Target, a STAS/SEC14 domain-containing protein: MIRKLSTSTENIIEYEVDDTLTEEENKEVLDELKTVINQYGKIKILVRLNEMAGVELSAIDDRLAFTKEHLSDIEKYAIVSDGNLTEYISKLADKMTEMDMRHFAKDEEKIARSWIRD

Starting binder, a nanobody (VHH): QWQLVESGGGLVQAGGSLRLSCTASGFTFRDLIMGWYRQTAGNEREWVALIDGNGKAVYADSVKGRFTISRDNAKNTVYLQMNSLKPEDTAVYYCTAINTKRSGEPLKQYWGQGTPVTVSS

In silico complex, binder last:
Amino acid sequence: MIRKLSTSTENIIEYEVDDTLTEEENKEVLDELKTVINQYGKIKILVRLNEMAGVELSAIDDRLAFTKEHLSDIEKYAIVSDGNLTEYISKLADKMTEMDMRHFAKDEEKIARSWIRD
Amino acid sequence: QWQLVESGGGLVQAGGSLRLSCTASGFTFRDLIMGWYRQTAGNEREWVALIDGNGKAVYADSVKGRFTISRDNAKNTVYLQMNSLKPEDTAVYYCTAINTKRSGEPLKQYWGQGTPVTVSS
Repeated sequence: MIRKLSTSTENIIEYEVDDTLTEEENKEVLDELKTVINQYGKIKILVRLNEMAGVELSAIDDRLAFTKEHLSDIEKYAIVSDGNLTEYISKLADKMTEMDMRHFAKDEEKIARSWIRD
Repeated sequence: QWQLVESGGGLVQAGGSLRLSCTASGFTFRDLIMGWYRQTAGNEREWVALIDGNGKAVYADSVKGRFTISRDNAKNTVYLQMNSLKPEDTAVYYCTAINTKRSGEPLKQYWGQGTPVTVSS
């Protein structure tokens, strides 16, 4: 399950992933991100990954393909999680140094949200 | 100054085995996700395997069941045991380190020089 957080505004898009992210849900999110990029040019992303969060394998590929295609359109990317990021990172390897992507612990979400808005 | 030093590459016959090693210095090793990527001429680097500080590993589908990644935190070393090697495993294998421990700092990935592996038919 993925839902847009009420803290989202303008070019700042914040999501929560709770339980499995399906391919269908992921496609809807990516389409929304494309719309916001078209409207504002550049975006900032915060993703809250809950401890039980999972992703279908096909959704992982689609999300990472989107990130590779739109790398220059993403100014800041915050990952808020206490979980292991290893599988998520495996697909981003050569692209992490090309955007300002940061990890925050779950108890640091307020700090992450503040950083996103700098 | 940090270093990643790979070893263990070479020439091996199909069906054979190799063990790659990578020693990291200039890092707090326990904080690193360690791993291996590989690259053939004219292609992008391809993910092979990653392992976190707690020993949880993830593998590319093409190597599952044949390759095993492990780490020895006391020796600041990551290993890739490659079994049942095939000619398509021929590549330059790169050690990589990703530091994720410092919350709020940019994620950064570091690379070794690479060690060539050739699997002959």

The site runs from a helical stretch of the target, around Thr86 to Thr97, into a strand spanning Asp100 to Phe104. The binder's CDR1, CDR2 and framework face the helical part, while CDR3 reaches across to pair with the strand's backbone. Residues are numbered sequentially along each chain, not by an antibody scheme. All structures and outcomes here are computed predictions; no binding has been measured.

## Variant 1

Problem: Binder Lys56, in CDR2, grazes target Asn84, and binder Pro106, in CDR3, rests on target Arg102. How do Lys56 to Tyr and Pro106 to Arg fare against the start?

Solution: The variant ranks higher and becomes the current lead. Tyr56 lies against target Asn84 and Thr86. Arg106 hydrogen-bonds to the target backbone at Thr97 and Met99 and touches Asp100, while binder Glu44 gains a salt bridge with target Lys68. Either edit could be responsible.

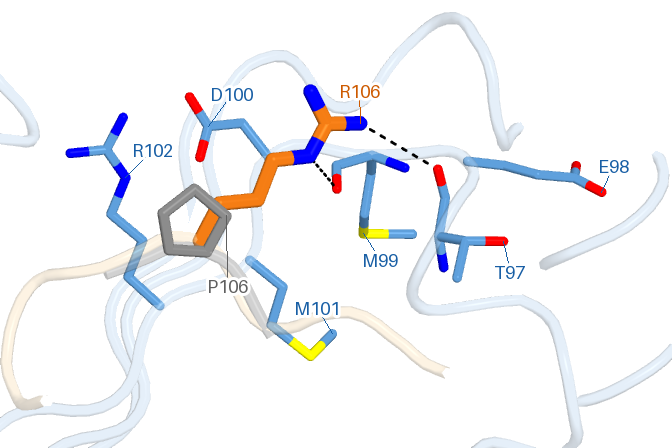
Pro106 to Arg, with the old side chain gray, the new one orange and target residues Thr97 through Arg102 blue. These views use one predicted model apiece and draw its polar contacts as dashes; a bond that most other predictions lack is treated as absent in the text.

## Variant 2

Problem: The backbone of binder Gly104, in CDR3, hydrogen-bonds to target Arg102 and His103. What does Gly104 to Asp do?

Solution: It ranks far lower than the current lead. Asp104 loses those bonds and only brushes target Arg102. Glycine's flexibility and lack of a side chain probably let the loop fit against the strand.

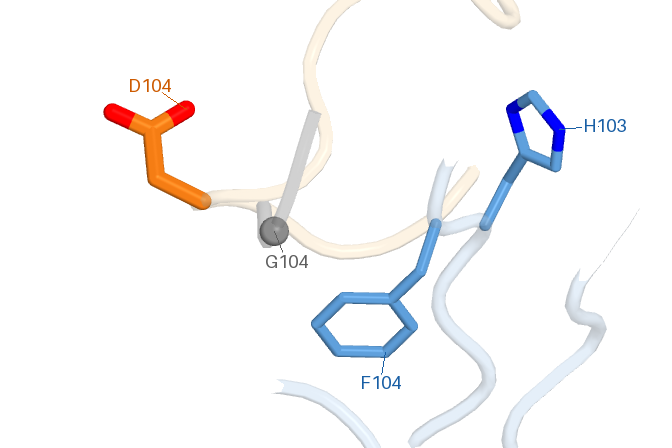
Gly104 to Asp, beside target His103 and Phe104.

## Variant 3

Problem: Binder Leu50, in CDR2, sits against target Thr86, Ile89 and Ser90, and binder Arg106 bonds to the target backbone at Thr97 and Met99. What follows from Leu50 to Gly with Arg106 to Thr?

Solution: The ranking is about level, and the current lead stays. Gly50 scarcely reaches the helix, while Thr106 hydrogen-bonds to target Asp100 and Arg102. New helix contacts from binder Ile33, Tyr37 and Trp47 may compensate for the missing leucine.

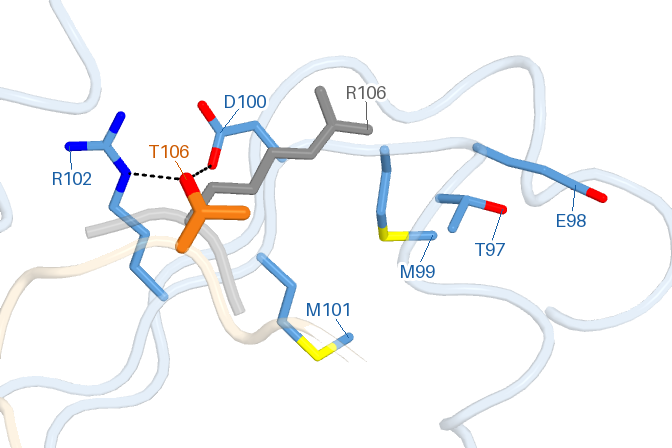
Arg106 to Thr, with target Thr97 through Arg102.

## Variant 4

Problem: Binder Ser103, in CDR3, hydrogen-bonds to target Glu108. How does Ser103 to Thr compare?

Solution: This edit ranks higher and is carried forward. Thr103 keeps the bond and also nestles against target His103 and Phe104. Threonine's extra methyl group likely adds packing while its hydroxyl does the same job as serine's.

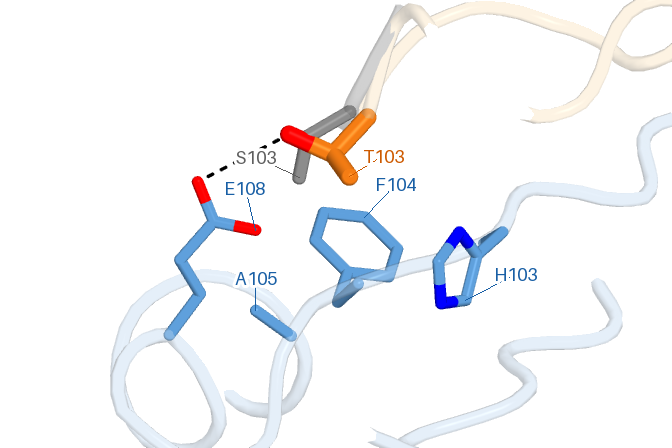
Ser103 to Thr, near target His103, Phe104 and Glu108.

## Variant 5

Problem: Binder Asp52, in CDR2, hydrogen-bonds to target Asn84, and binder Arg106 to the target backbone at Thr97 and Met99. Where do Asp52 to Thr and Arg106 to Gln leave the design?

Solution: It ranks far lower. Thr52 loses the bond to target Asn84, and Gln106 holds target Met99 but releases Thr97. Binder Tyr56 also slips off target Thr86. The lost polar contacts may explain the drop, though the edits cannot be separated.

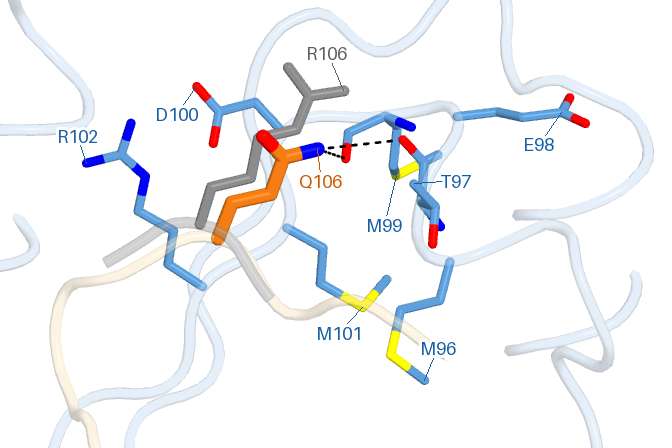
Arg106 to Gln, with target Met96 through Arg102.

## Variant 6

Problem: Neither binder Ile51, in CDR2, nor binder Arg102, in CDR3, touches the target consistently. What comes of Ile51 to Met and Arg102 to Pro?

Solution: Together they rank higher, and both join the current lead. Met51 only skims target Thr86, and Pro102 makes no lasting contact, so the contacts do not explain the gain. Proline might stiffen CDR3 in a useful shape, but that is conjecture.

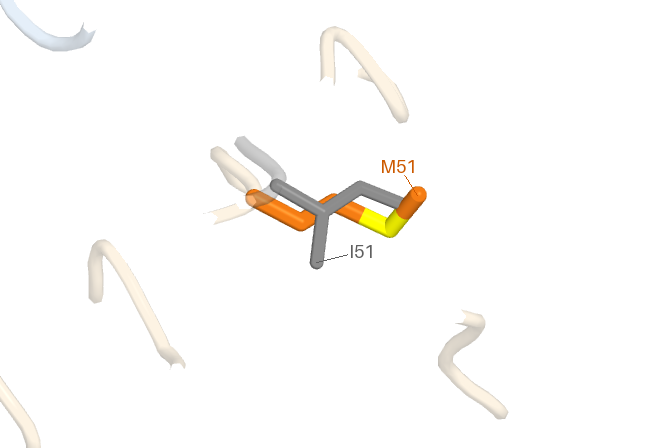
Ile51 to Met, with no target residue near enough to draw.

## Variant 7

Problem: In CDR3, binder Ile98 lies against target Ile89 and Met96, and binder Arg106 bonds to the target backbone. How do Ile98 to Met and Arg106 to Thr fare?

Solution: The pair ranks lower. Met98 keeps target Ile89 but loses Met96, Thr106 bonds to target Asp100 and Arg102, and binder Asp52 lets go of target Asn84. Since variant 3 holds level with Thr106, suspicion leans toward Met98, although neither edit is tested alone.

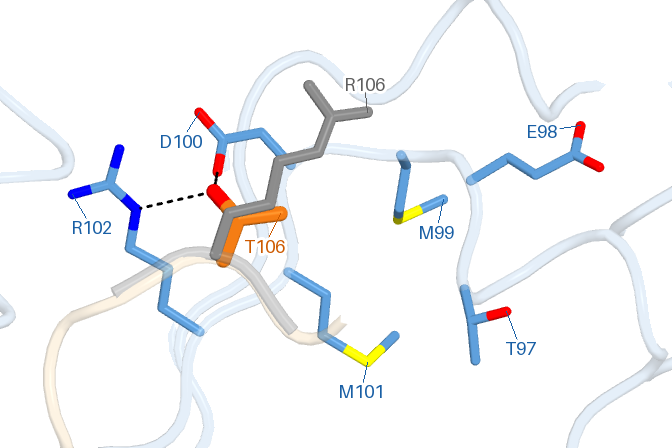
Arg106 to Thr, beside target Thr97 through Arg102.

## Variant 8

Problem: Binder Ile33, in CDR1, touches target Thr86. Binder Tyr56 rests on target Asn84 and, in the current lead, hydrogen-bonds to target Glu87. What happens with Ile33 to Thr and Tyr56 to Arg?

Solution: The result ranks lower. Thr33 adds a hydrogen bond to target Thr86, but Arg56 finds no stable partner, despite the acidic target Glu87 nearby. Losing the tyrosine's contacts plausibly outweighs the new bond, though a polar residue at 33 may also cost something.

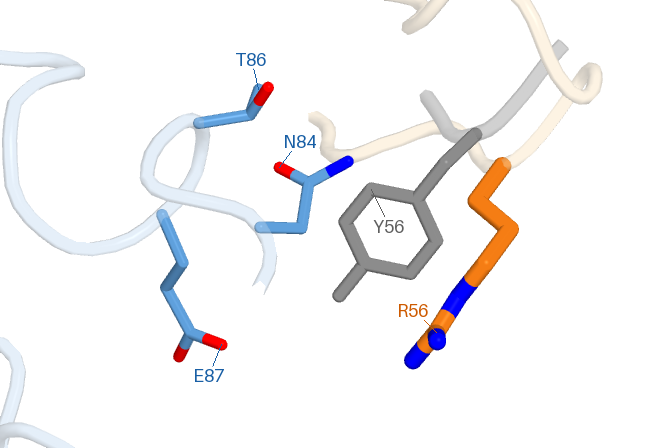
Tyr56 to Arg, near target Asn84, Thr86 and Glu87.

## Variant 9

Problem: Binder Ile33 touches target Thr86, while binder Gln109, in CDR3, merely brushes target Asp94, Met96 and Thr97. How do Ile33 to Phe and Gln109 to Leu compare?

Solution: They rank higher and give a new current lead. Phe33 spreads over target Leu85, Thr86 and Ile89, and Leu109 settles on target Ala93. Both put hydrophobic surface against nonpolar parts of the helix, a likely source of the gain.

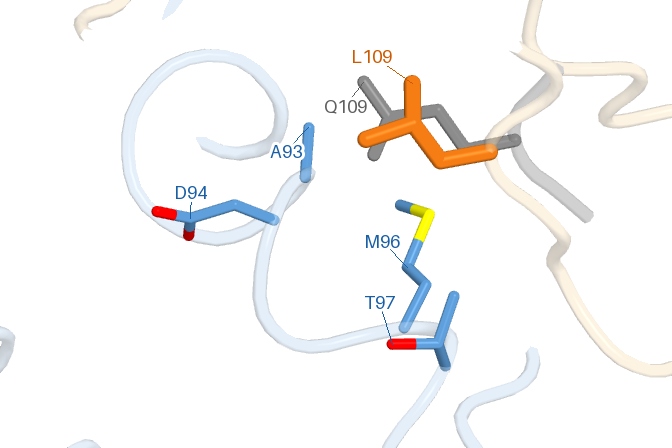
Gln109 to Leu, with target Ala93, Asp94, Met96 and Thr97.

## Variant 10

Problem: Binder Tyr56 lies on target Asn84 and Thr86, and binder Lys108, in CDR3, grazes target Met96. What do Tyr56 to Phe and Lys108 to Asp do?

Solution: This variant ranks lower. Both new residues touch what the old ones do, leaving no clear explanation in the contacts. The missing hydroxyl or the charge reversal could matter.

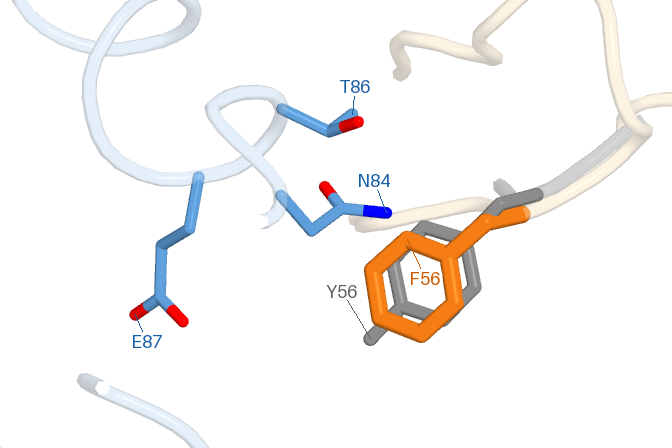
Tyr56 to Phe, beside target Asn84, Thr86 and Glu87.

## Variant 11

Problem: Binder Ile98 now meets target Ala93 and Met96, and binder Lys108 only just reaches that methionine. What follows from Ile98 to Val and Lys108 to Met?

Solution: The ranking hardly moves, so neither edit is kept. Val98 contacts target Ile89 and Met96, and Met108 remains peripheral. Valine, branched like isoleucine, seems able to preserve the packing against target Met96 that Met98 loses.

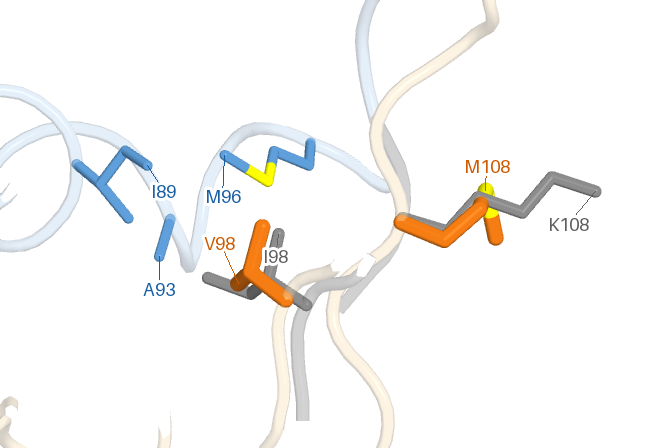
Ile98 to Val and Lys108 to Met, with target Ile89, Ala93 and Met96.

## Variant 12

Problem: Binder Arg106 hydrogen-bonds to the backbone of target Met99 and leans on target Asp100. How does Arg106 to Ile fare?

Solution: On its own, this edit ranks far lower. Ile106 still touches target Asp100, but its side chain cannot hydrogen-bond. The position appears to need a polar partner for the target, which also fits threonine's tolerance in variant 3. Variants 5 and 7 show that such a bond is no guarantee when other positions change.

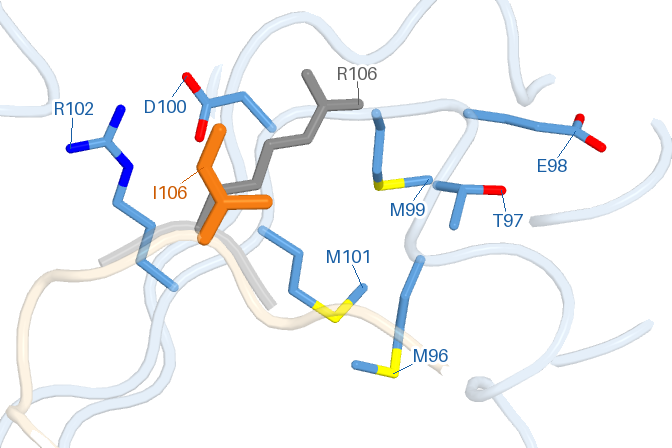
Arg106 to Ile, with target Met96 through Arg102.

## Variant 13

Problem: Binder Phe33 covers target Leu85, Thr86 and Ile89. Binder Leu107, in CDR3, contacts target Met96, Met101 and Arg102, pairing backbones with Met101. What comes of Phe33 to Arg and Leu107 to Phe?

Solution: The design ranks far lower. Arg33 hydrogen-bonds to target Thr86 but loses Leu85. Phe107 retains the leucine's contacts and adds target Ile89 and His103, so wider contact is not enough. A charge on the hydrophobic patch, or crowding by the new ring, could be the cause.

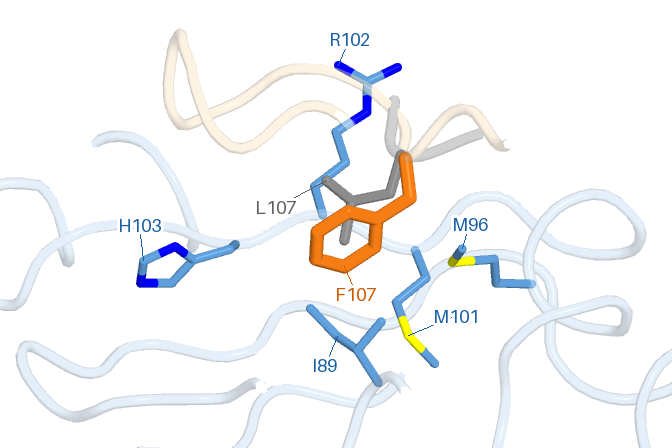
Leu107 to Phe, among target Ile89, Met96, Met101, Arg102 and His103.

## Variant 14

Problem: Binder Val58, in CDR2, sits against target Thr86 and Glu87. What does Val58 to Ser do?

Solution: Serine ranks lower. It hydrogen-bonds to target Glu87 but gives up valine's packing. A surface hydrogen bond competes with water and probably repays less than the nonpolar contact it replaces.

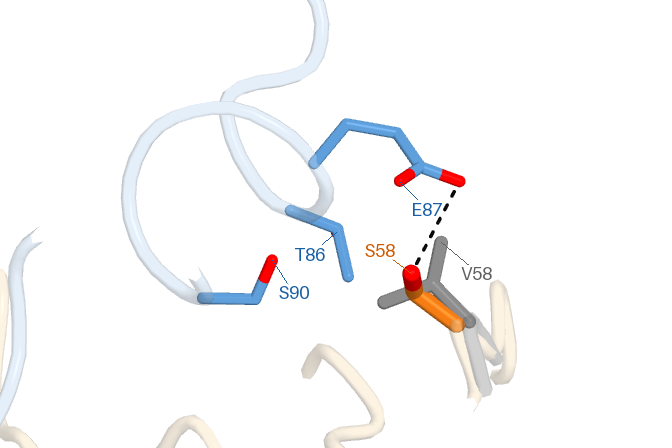
Val58 to Ser, near target Thr86, Glu87 and Ser90.

## Variant 15

Problem: Binder Phe33 spans target Leu85, Thr86 and Ile89, while binder Thr103 touches target His103 and bonds to Glu108. How do Phe33 to Ile and Thr103 to Ser compare?

Solution: Restoring these starting residues ranks lower. Ile33 reaches only target Thr86, and Ser103 keeps target Glu108 but loses His103. Reduced packing is the likely reason, in agreement with variant 4.

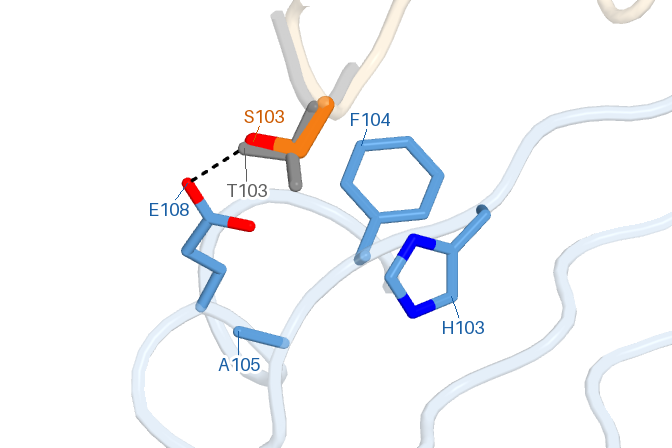
Thr103 to Ser, beside target His103, Phe104 and Glu108.

## Variant 16

Problem: Binder Phe33 lies across target Leu85, Thr86 and Ile89, and binder Leu109 rests on target Ala93. What happens with Phe33 to Ile and Leu109 to Ile?

Solution: The variant ranks lower than the current lead. Ile109 still meets target Ala93, but Ile33 loses target Leu85 and Ile89, and binder Leu50 loses target Thr86 and Ile89. This points toward the missing ring, although position 33 is never edited alone.

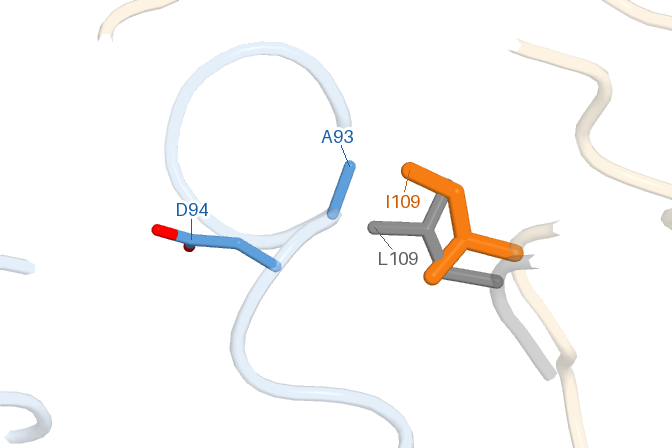
Leu109 to Ile, with target Ala93 and Asp94.

## The final design and what the target wants

The best design overall is variant 9, which ranks far higher than the start and has a confidently predicted interface. It carries Ile33 to Phe, Ile51 to Met, Lys56 to Tyr, Arg102 to Pro, Ser103 to Thr, Pro106 to Arg and Gln109 to Leu.

Final sequence: QWQLVESGGGLVQAGGSLRLSCTASGFTFRDLFMGWYRQTAGNEREWVALMDGNGYAVYADSVKGRFTISRDNAKNTVYLQMNSLKPEDTAVYYCTAINTKPTGERLKLYWGQGTPVTVSS

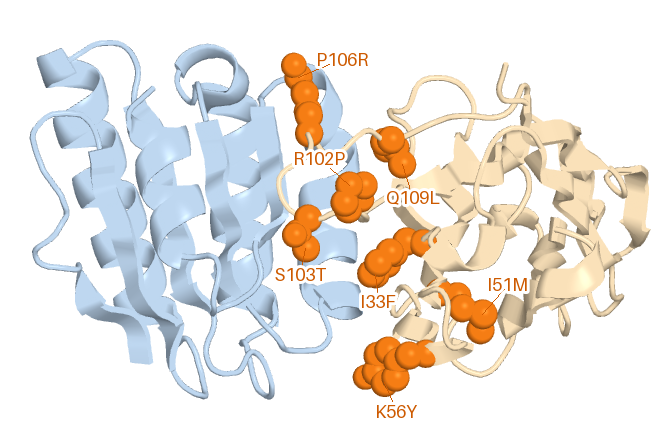
The final complex, with the target pale blue, the binder pale orange and side chains that differ from the start as orange spheres.

Along the target's strand, the predictions favor a close-fitting CDR3. Binder Thr103 combines a hydroxyl with packing, Gly104 allows backbone pairing, and Arg106 reaches the backbone of target Met99. Each is supported by an edit made alone. Binder Leu107 extends the pairing to target Met101.

Over the helical part, they favor nonpolar coverage: an aromatic Phe33, a compact Val58, a branched Ile or Val at 98, and Leu109 on the binder. Binder Asp52 and Tyr56 hold the edge at target Asn84. Apart from Val58, these preferences rest on paired edits and are less certain.

The predictions disfavor Asp at binder position 104, a purely hydrophobic Ile at 106, and trading packing for a hydrogen bond at 58. More tentatively, they also argue against replacing the aromatic rings at 33 and 56 with arginine.